Side-chain replacements in an antibody against a DUF1499 protein

The starting design is an antibody Fv, made of VH and VL chains, modelled against a DUF1499 domain-containing protein from Microbacterium.

Target: MSSEARQSAEVPGSPQDVAAKVEQALLAEKCTITQRFPEALAVNFTTRKTMLSWELEGQIVVSPGAAGSRIDLVLNTHHNRPVALMDGAKNAKSAKKLMEKITASL

Starting design: VH: EVQLVESGGGLVQPGGSLRLSCVASGLTFDDSALSWVRQAPGKGLEWVSAIIGRNDFTYYSDSVKGRFTISRDSSMNTLYLQMDSLRVEDTAVYFCARDYGRPLPGLPQLPWTFDYWGQGTLVTVSS VL: QSVVTQPPSVSAAPGQKVTISCSGGSFDNGSIYVSWYQQLPGTAPKLLIYDNSKRPSGIPDRFSGSKSGTSATLDITGLQTGDEADYYCGTWDVDTNSAVFGGGTKLTVL

Numbering is sequential along each chain. Antibody residues are marked VH or VL, and all others belong to the target. CDR-H3 lies across the target's strands, hydrogen bonding through its backbone to Gln35, Asn44 and Gln59. VH Ile52, Tyr59, Leu107 and Leu110 gather around Phe37, while CDR-L1 reaches Thr46 and the loop bearing His78 and His79.

All structures and effects here come from computation, with none measured by experiment. Each variant is built on, and compared with, the best design so far, called the incumbent.

Q: VH Trp112 grazes Gln35, and VL Ser31 hydrogen bonds to Thr46. What do VH W112Y and VL S31G do together?

A: The variant is much less likely to bind, by the model, and has no reliable pose. A smaller ring and a more flexible CDR-L1 may unsettle this particular fit, but their effects cannot be separated.

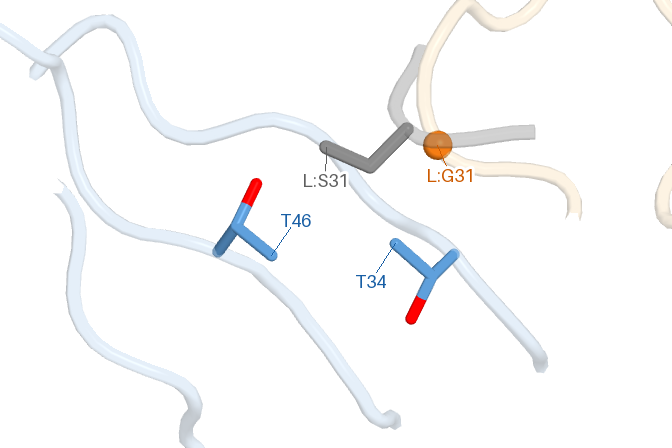
VL S31G near target Thr34 and Thr46, with the old side chain gray, the new one orange and the target's residues blue. Throughout, dashed lines are the polar contacts of just the one model drawn; a bond that most other predictions lack is treated as absent in the text.

Q: VH Pro108 hydrogen bonds through its backbone to Asn44, while VL Ser53 has no lasting target contact. How do VH P108L and VL S53N fare?

A: The calculation favors the pair, and both are carried forward. The pose shifts, and VH Leu108 keeps the Asn44 bond, adds a backbone bond to Gln59 and packs against Phe37. VL Asn53 stays off the target. Leucine supplies a hydrophobic side chain and the backbone NH that proline lacks, making it the likelier cause, though it is not tested alone.

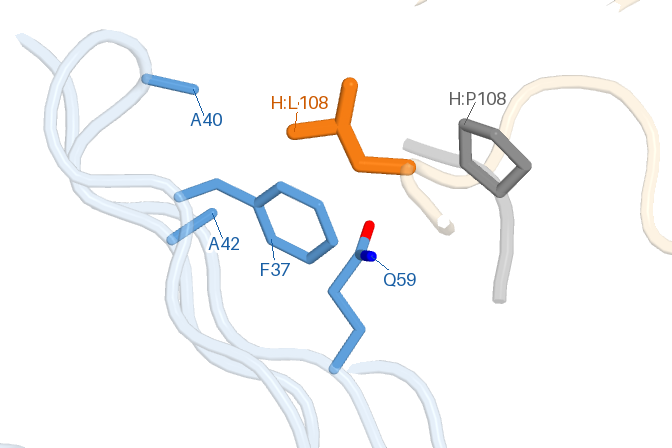
VH P108L with target Phe37, Ala40, Ala42 and Gln59.

Q: VL Gly30 brushes His78 and Asn80, and VL Tyr33 rests on His79. What follows from VL G30A with VL Y33H?

A: This variant is strongly disfavored by the calculation, which cannot place it with confidence. Changing CDR-L1 at both sites may disturb its fit against the target's histidine loop.

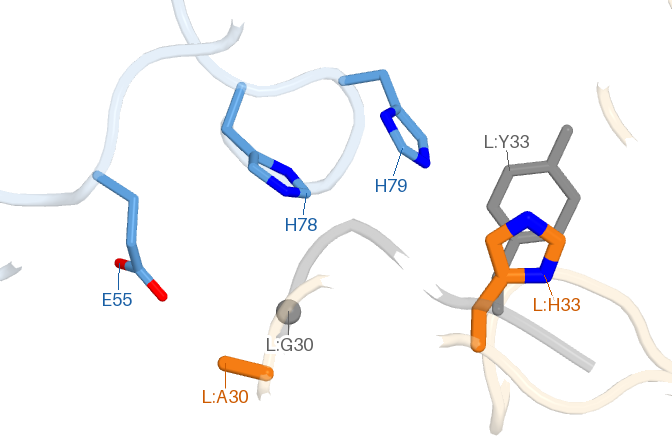
VL Y33H and G30A with target Glu55, His78 and His79.

Q: What about VL G30A alone, at that light contact with His78 and Asn80?

A: It is less likely to bind, by the model. VL Ala30 only skims Glu55 and His78. VL Tyr33 gains a hydrogen bond to His78, but VL Ile32 loses its packing on Thr34. In this setting, the added methyl seems to nudge the loop without finding a snug place.

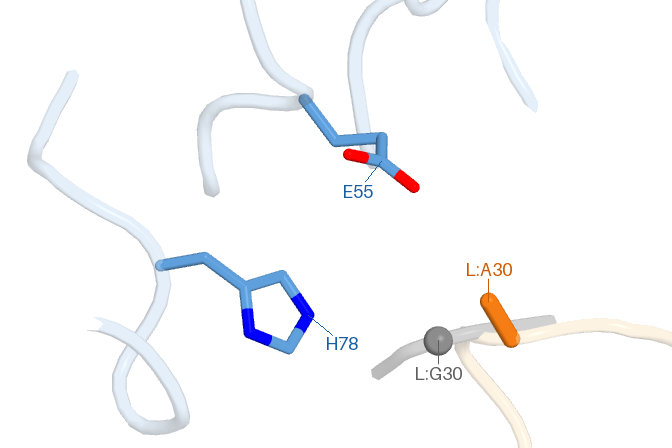
VL G30A with target Glu55 and His78.

Q: VH Phe57 lies against Glu39 and Ala40, and VL Gly30 still brushes His78 and Asn80. What happens with VH F57H and VL G30Y?

A: The calculation heavily disfavors them and yields no dependable pose. Tyrosine may be too bulky for the glycine's place, though the histidine could also contribute.

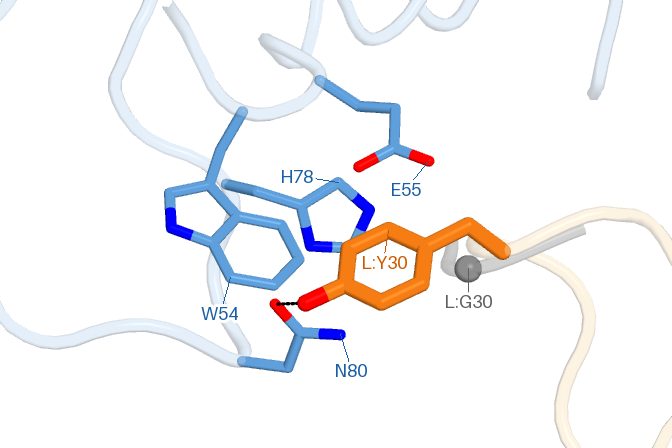
VL G30Y with target Trp54, Glu55, His78 and Asn80.

Q: VH Thr58 makes a backbone hydrogen bond to Glu39, and VH Arg102 just reaches His79. How do VH T58L and VH R102Q compare with the incumbent?

A: By the model, the variant is far less likely to bind, and its placement is uncertain. Losing a strand-favoring threonine or a positive charge could alter the loops, but the old contacts do not settle the cause.

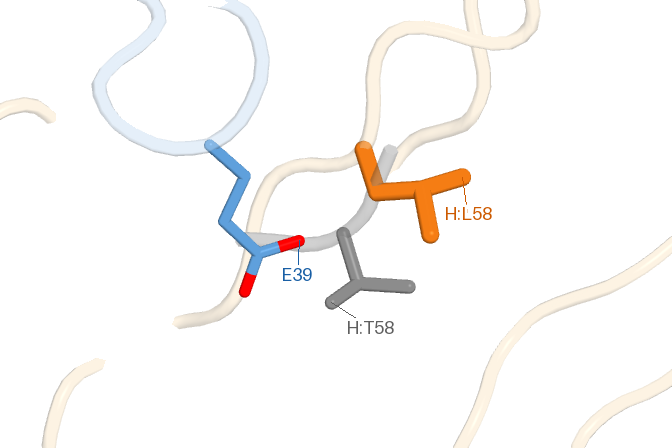
VH T58L with target Glu39.

Q: VH Leu110 packs on Phe37 and bonds through its backbone to Gln35. VL Ser31 touches Thr46 and hydrogen bonds to His78. What do VH L110F and VL S31N bring?

A: The pair is disfavored by the calculation. Both new residues keep the old contacts, and VH Phe110 adds packing on Gln35, as does VL Tyr33 on His78. The contacts do not explain the decline, and show that touching more need not mean fitting better.

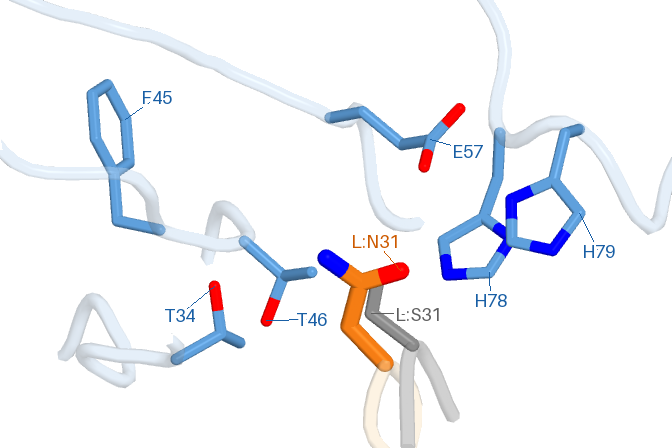
VL S31N with target Thr34, Thr46, His78 and His79.

Q: VH Leu107 packs against Gln59 and Val74. What is the effect of VH L107N?

A: Binding becomes much less likely, by the model, and no convincing pose emerges. Asparagine is a polar substitute for leucine, so this incumbent probably depends on hydrophobic packing against Val74.

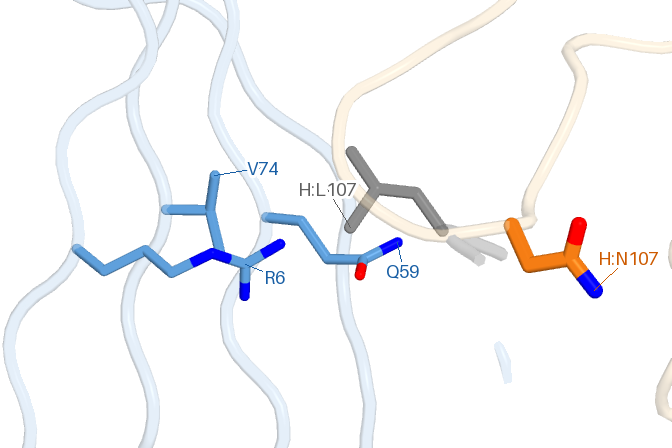
VH L107N with target Arg6, Gln59 and Val74.

Q: VL Tyr33 rests on His79. How does VL Y33H do by itself?

A: The calculation disfavors it. VL His33 leaves His79 and merely grazes Asn80. The pose shifts, gaining bonds to Arg36 but losing the one between VH Leu108 and Gln59. The smaller ring apparently holds the histidine loop less well here.

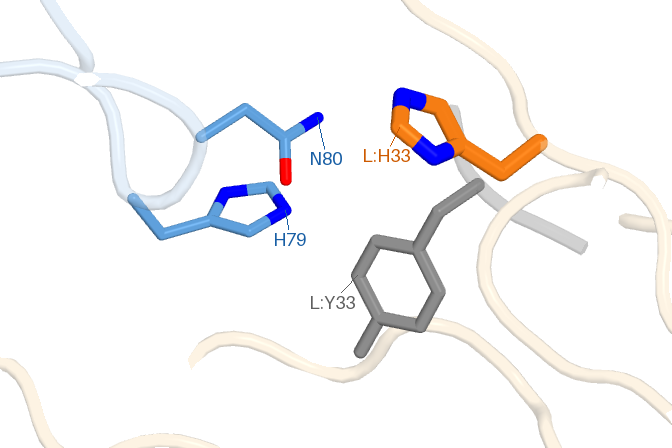
VL Y33H with target His79 and Asn80.

Q: VH Trp112 is in slight contact with Gln35, as VL Gly30 is with His78 and Asn80. What comes of combining VH W112Y with VL G30A?

A: This variant is more likely to bind, by the model, and becomes the incumbent. VL Ala30 packs on His78 and bonds to it through the backbone. VH Pro105 settles on Glu57, Val74 and Asn76, while VH Leu107 releases its packing on Gln59 and Val74. VH Tyr112 still only grazes Gln35. Since G30A alone was disfavored on the same incumbent, the tyrosine probably helps indirectly, by letting the loops reseat.

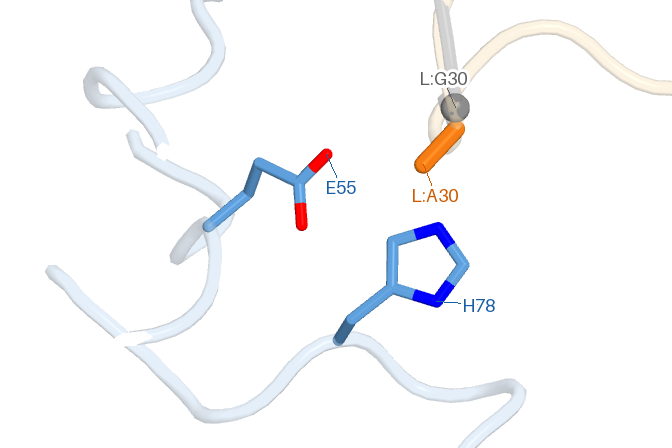
VL G30A with target Glu55 and His78.

Q: VH Tyr59 packs on Phe37, and VH Gly106 skims Gln59 and Val74. What do VH Y59M and VH G106A do?

A: They are sharply disfavored by the calculation, with no trustworthy pose. Methionine gives up the ring and hydroxyl, and alanine may restrict a turn in CDR-H3. Either could be responsible.

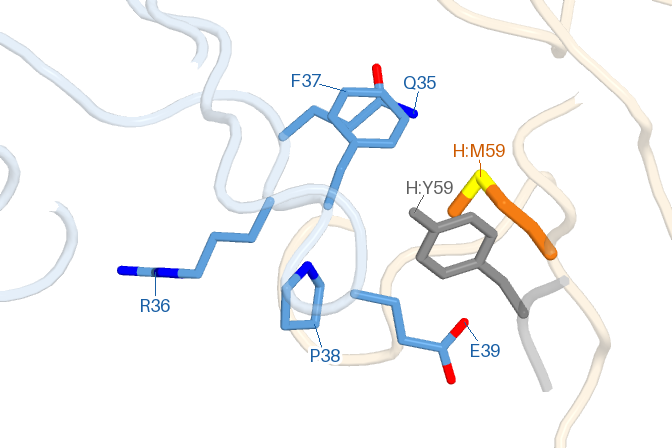
VH Y59M with target Gln35, Arg36, Phe37, Pro38 and Glu39.

Q: VH Phe57 lies against Glu39 and Ala40. What does VH F57K change?

A: The variant is about as likely to bind, by the model, so the incumbent stays. VH Lys57 forms no persistent contact, even with the acidic Glu39 nearby. The phenylalanine's packing therefore seems to contribute little.

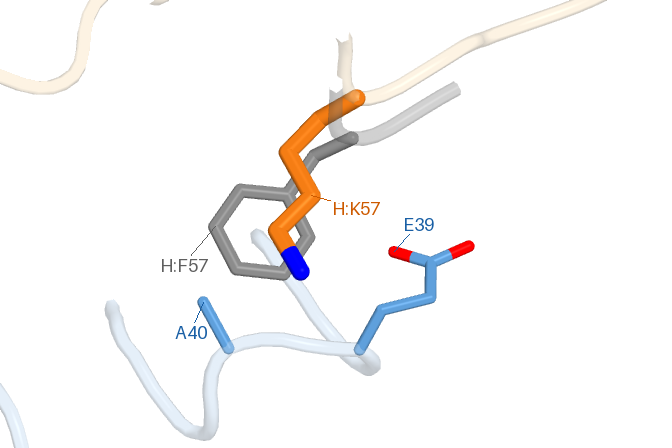
VH F57K with target Glu39 and Ala40.

Q: VH Tyr112 grazes Gln35. VL Tyr33 now hydrogen bonds to His78 and His79 and packs on both and on Asn80. How do VH Y112H and VL Y33H fare?

A: The calculation strongly disfavors the pair. VH His112 still grazes Gln35, but VL His33 keeps only a faint touch on His79, and VH Pro105 leaves Glu57 and Val74. The loss at the histidine loop plausibly matters, although the replacement at VH 112 may share the blame.

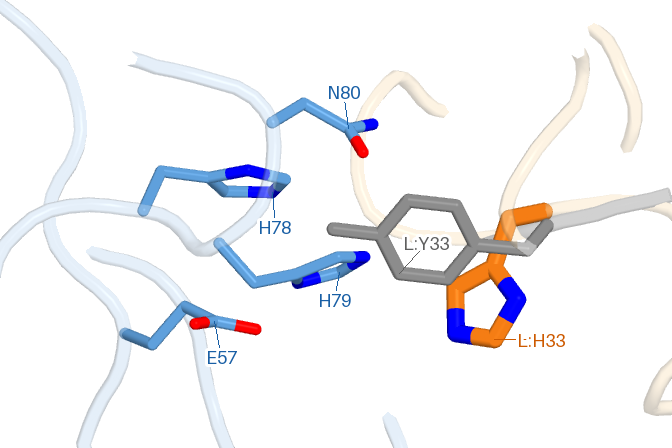
VL Y33H with target Glu57, His78, His79 and Asn80.

Q: VL Ser31 hydrogen bonds to Thr46. What does VL S31G do on its own?

A: It is favored by the calculation and is carried forward. VL Gly31 only brushes Thr34, Thr46 and His78, but VL Asn29 gains packing on Thr32, and VH Tyr59 trades Phe37 for packing and a hydrogen bond at Glu39. Glycine may give its neighbors room to settle. The same replacement was part of a heavily disfavored pair on the starting design, so its value appears to depend on context.

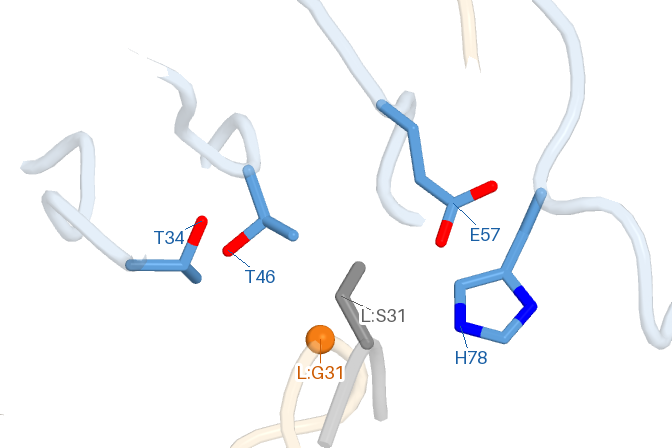
VL S31G with target Thr34, Thr46, Glu57 and His78.

Q: VH Leu107 bonds through its backbone to Gln59. VL Tyr33 hydrogen bonds to Glu57, His78 and His79 and packs on the histidines. What results from VH L107N with VL Y33H?

A: The calculation finds little difference, and the incumbent stays. VH Asn107 retains the backbone bond, VL His33 packs on His79 without the tyrosine's hydrogen bonds, and VH Leu104 gains contact with Glu57. Each replacement was disfavored earlier. With VH Pro105 covering Val74, the leucine may now be dispensable, but the contacts do not explain why losing the tyrosine is tolerated.

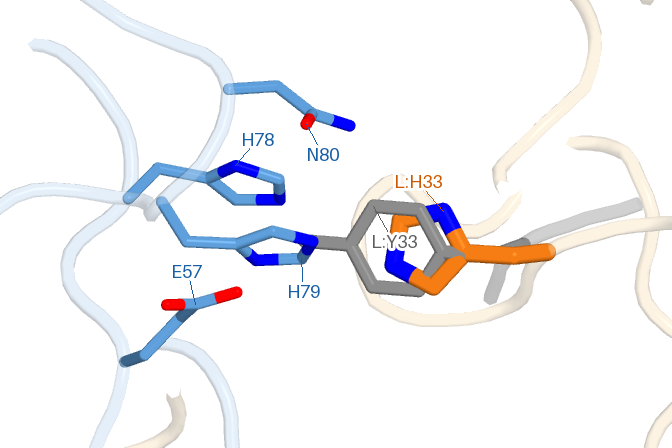
VL Y33H with target Glu57, His78, His79 and Asn80.

Q: VH Phe57 still lies against Glu39 and Ala40. What about VH F57Y?

A: By the model, binding is about equally likely, and the replacement is not kept. VH Tyr57 makes the same contacts, and VH Tyr59 regains Phe37. The added hydroxyl finds no partner, consistent with a tolerant site at the interface's edge.

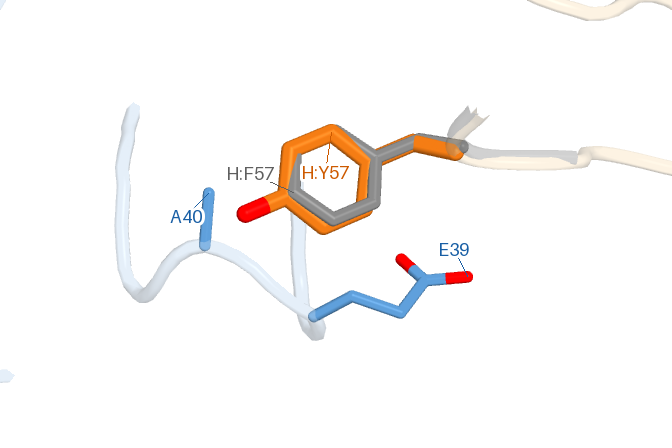
VH F57Y with target Glu39 and Ala40.

The best design overall carries VH P108L and W112Y with VL G30A, S31G and S53N. It has a confidently predicted interface and is far more likely to bind than the starting design, by the model.

Final design: VH: EVQLVESGGGLVQPGGSLRLSCVASGLTFDDSALSWVRQAPGKGLEWVSAIIGRNDFTYYSDSVKGRFTISRDSSMNTLYLQMDSLRVEDTAVYFCARDYGRPLPGLLQLPYTFDYWGQGTLVTVSS VL: QSVVTQPPSVSAAPGQKVTISCSGGSFDNAGIYVSWYQQLPGTAPKLLIYDNNKRPSGIPDRFSGSKSGTSATLDITGLQTGDEADYYCGTWDVDTNSAVFGGGTKLTVL

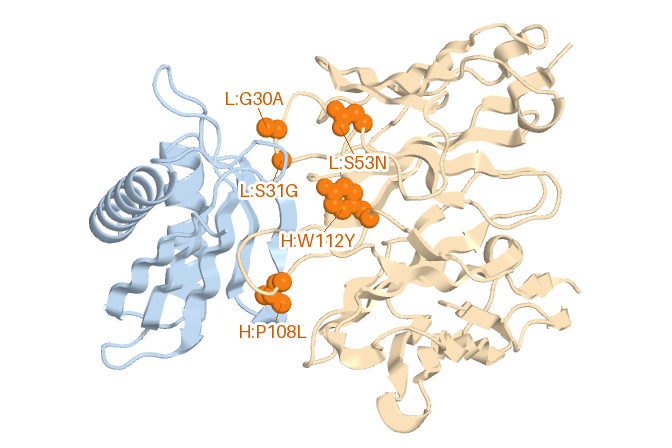
The whole final complex, with the target pale blue, the antibody pale orange and side chains that differ from the start as orange spheres.

On the target's strands, the predictions favor hydrophobic side chains around Phe37, supplied by VH Ile52, Leu108 and Leu110, together with CDR-H3 backbone bonds to Gln35, Asn44 and Gln59. Val74 appears to need a nonpolar cover, from VH Pro105 or Leu107. At the histidine loop, they favor alanine at VL 30 when paired with tyrosine at VH 112, glycine at VL 31 once those are in place, and tyrosine at VL 33 reaching Glu57, His78 and His79. VH 57 accepts phenylalanine, tyrosine or lysine.

The predictions argue against a polar residue at VH 107 while it covers Val74, and usually against histidine at VL 33. Larger residues at VL 30, VL 31, VH 106 and VH 110 deserve caution, though tyrosine, asparagine, alanine and phenylalanine, respectively, were tried there only in pairs. Above all, they favor judging each replacement in its current surroundings, since the same change can help one design and hurt another.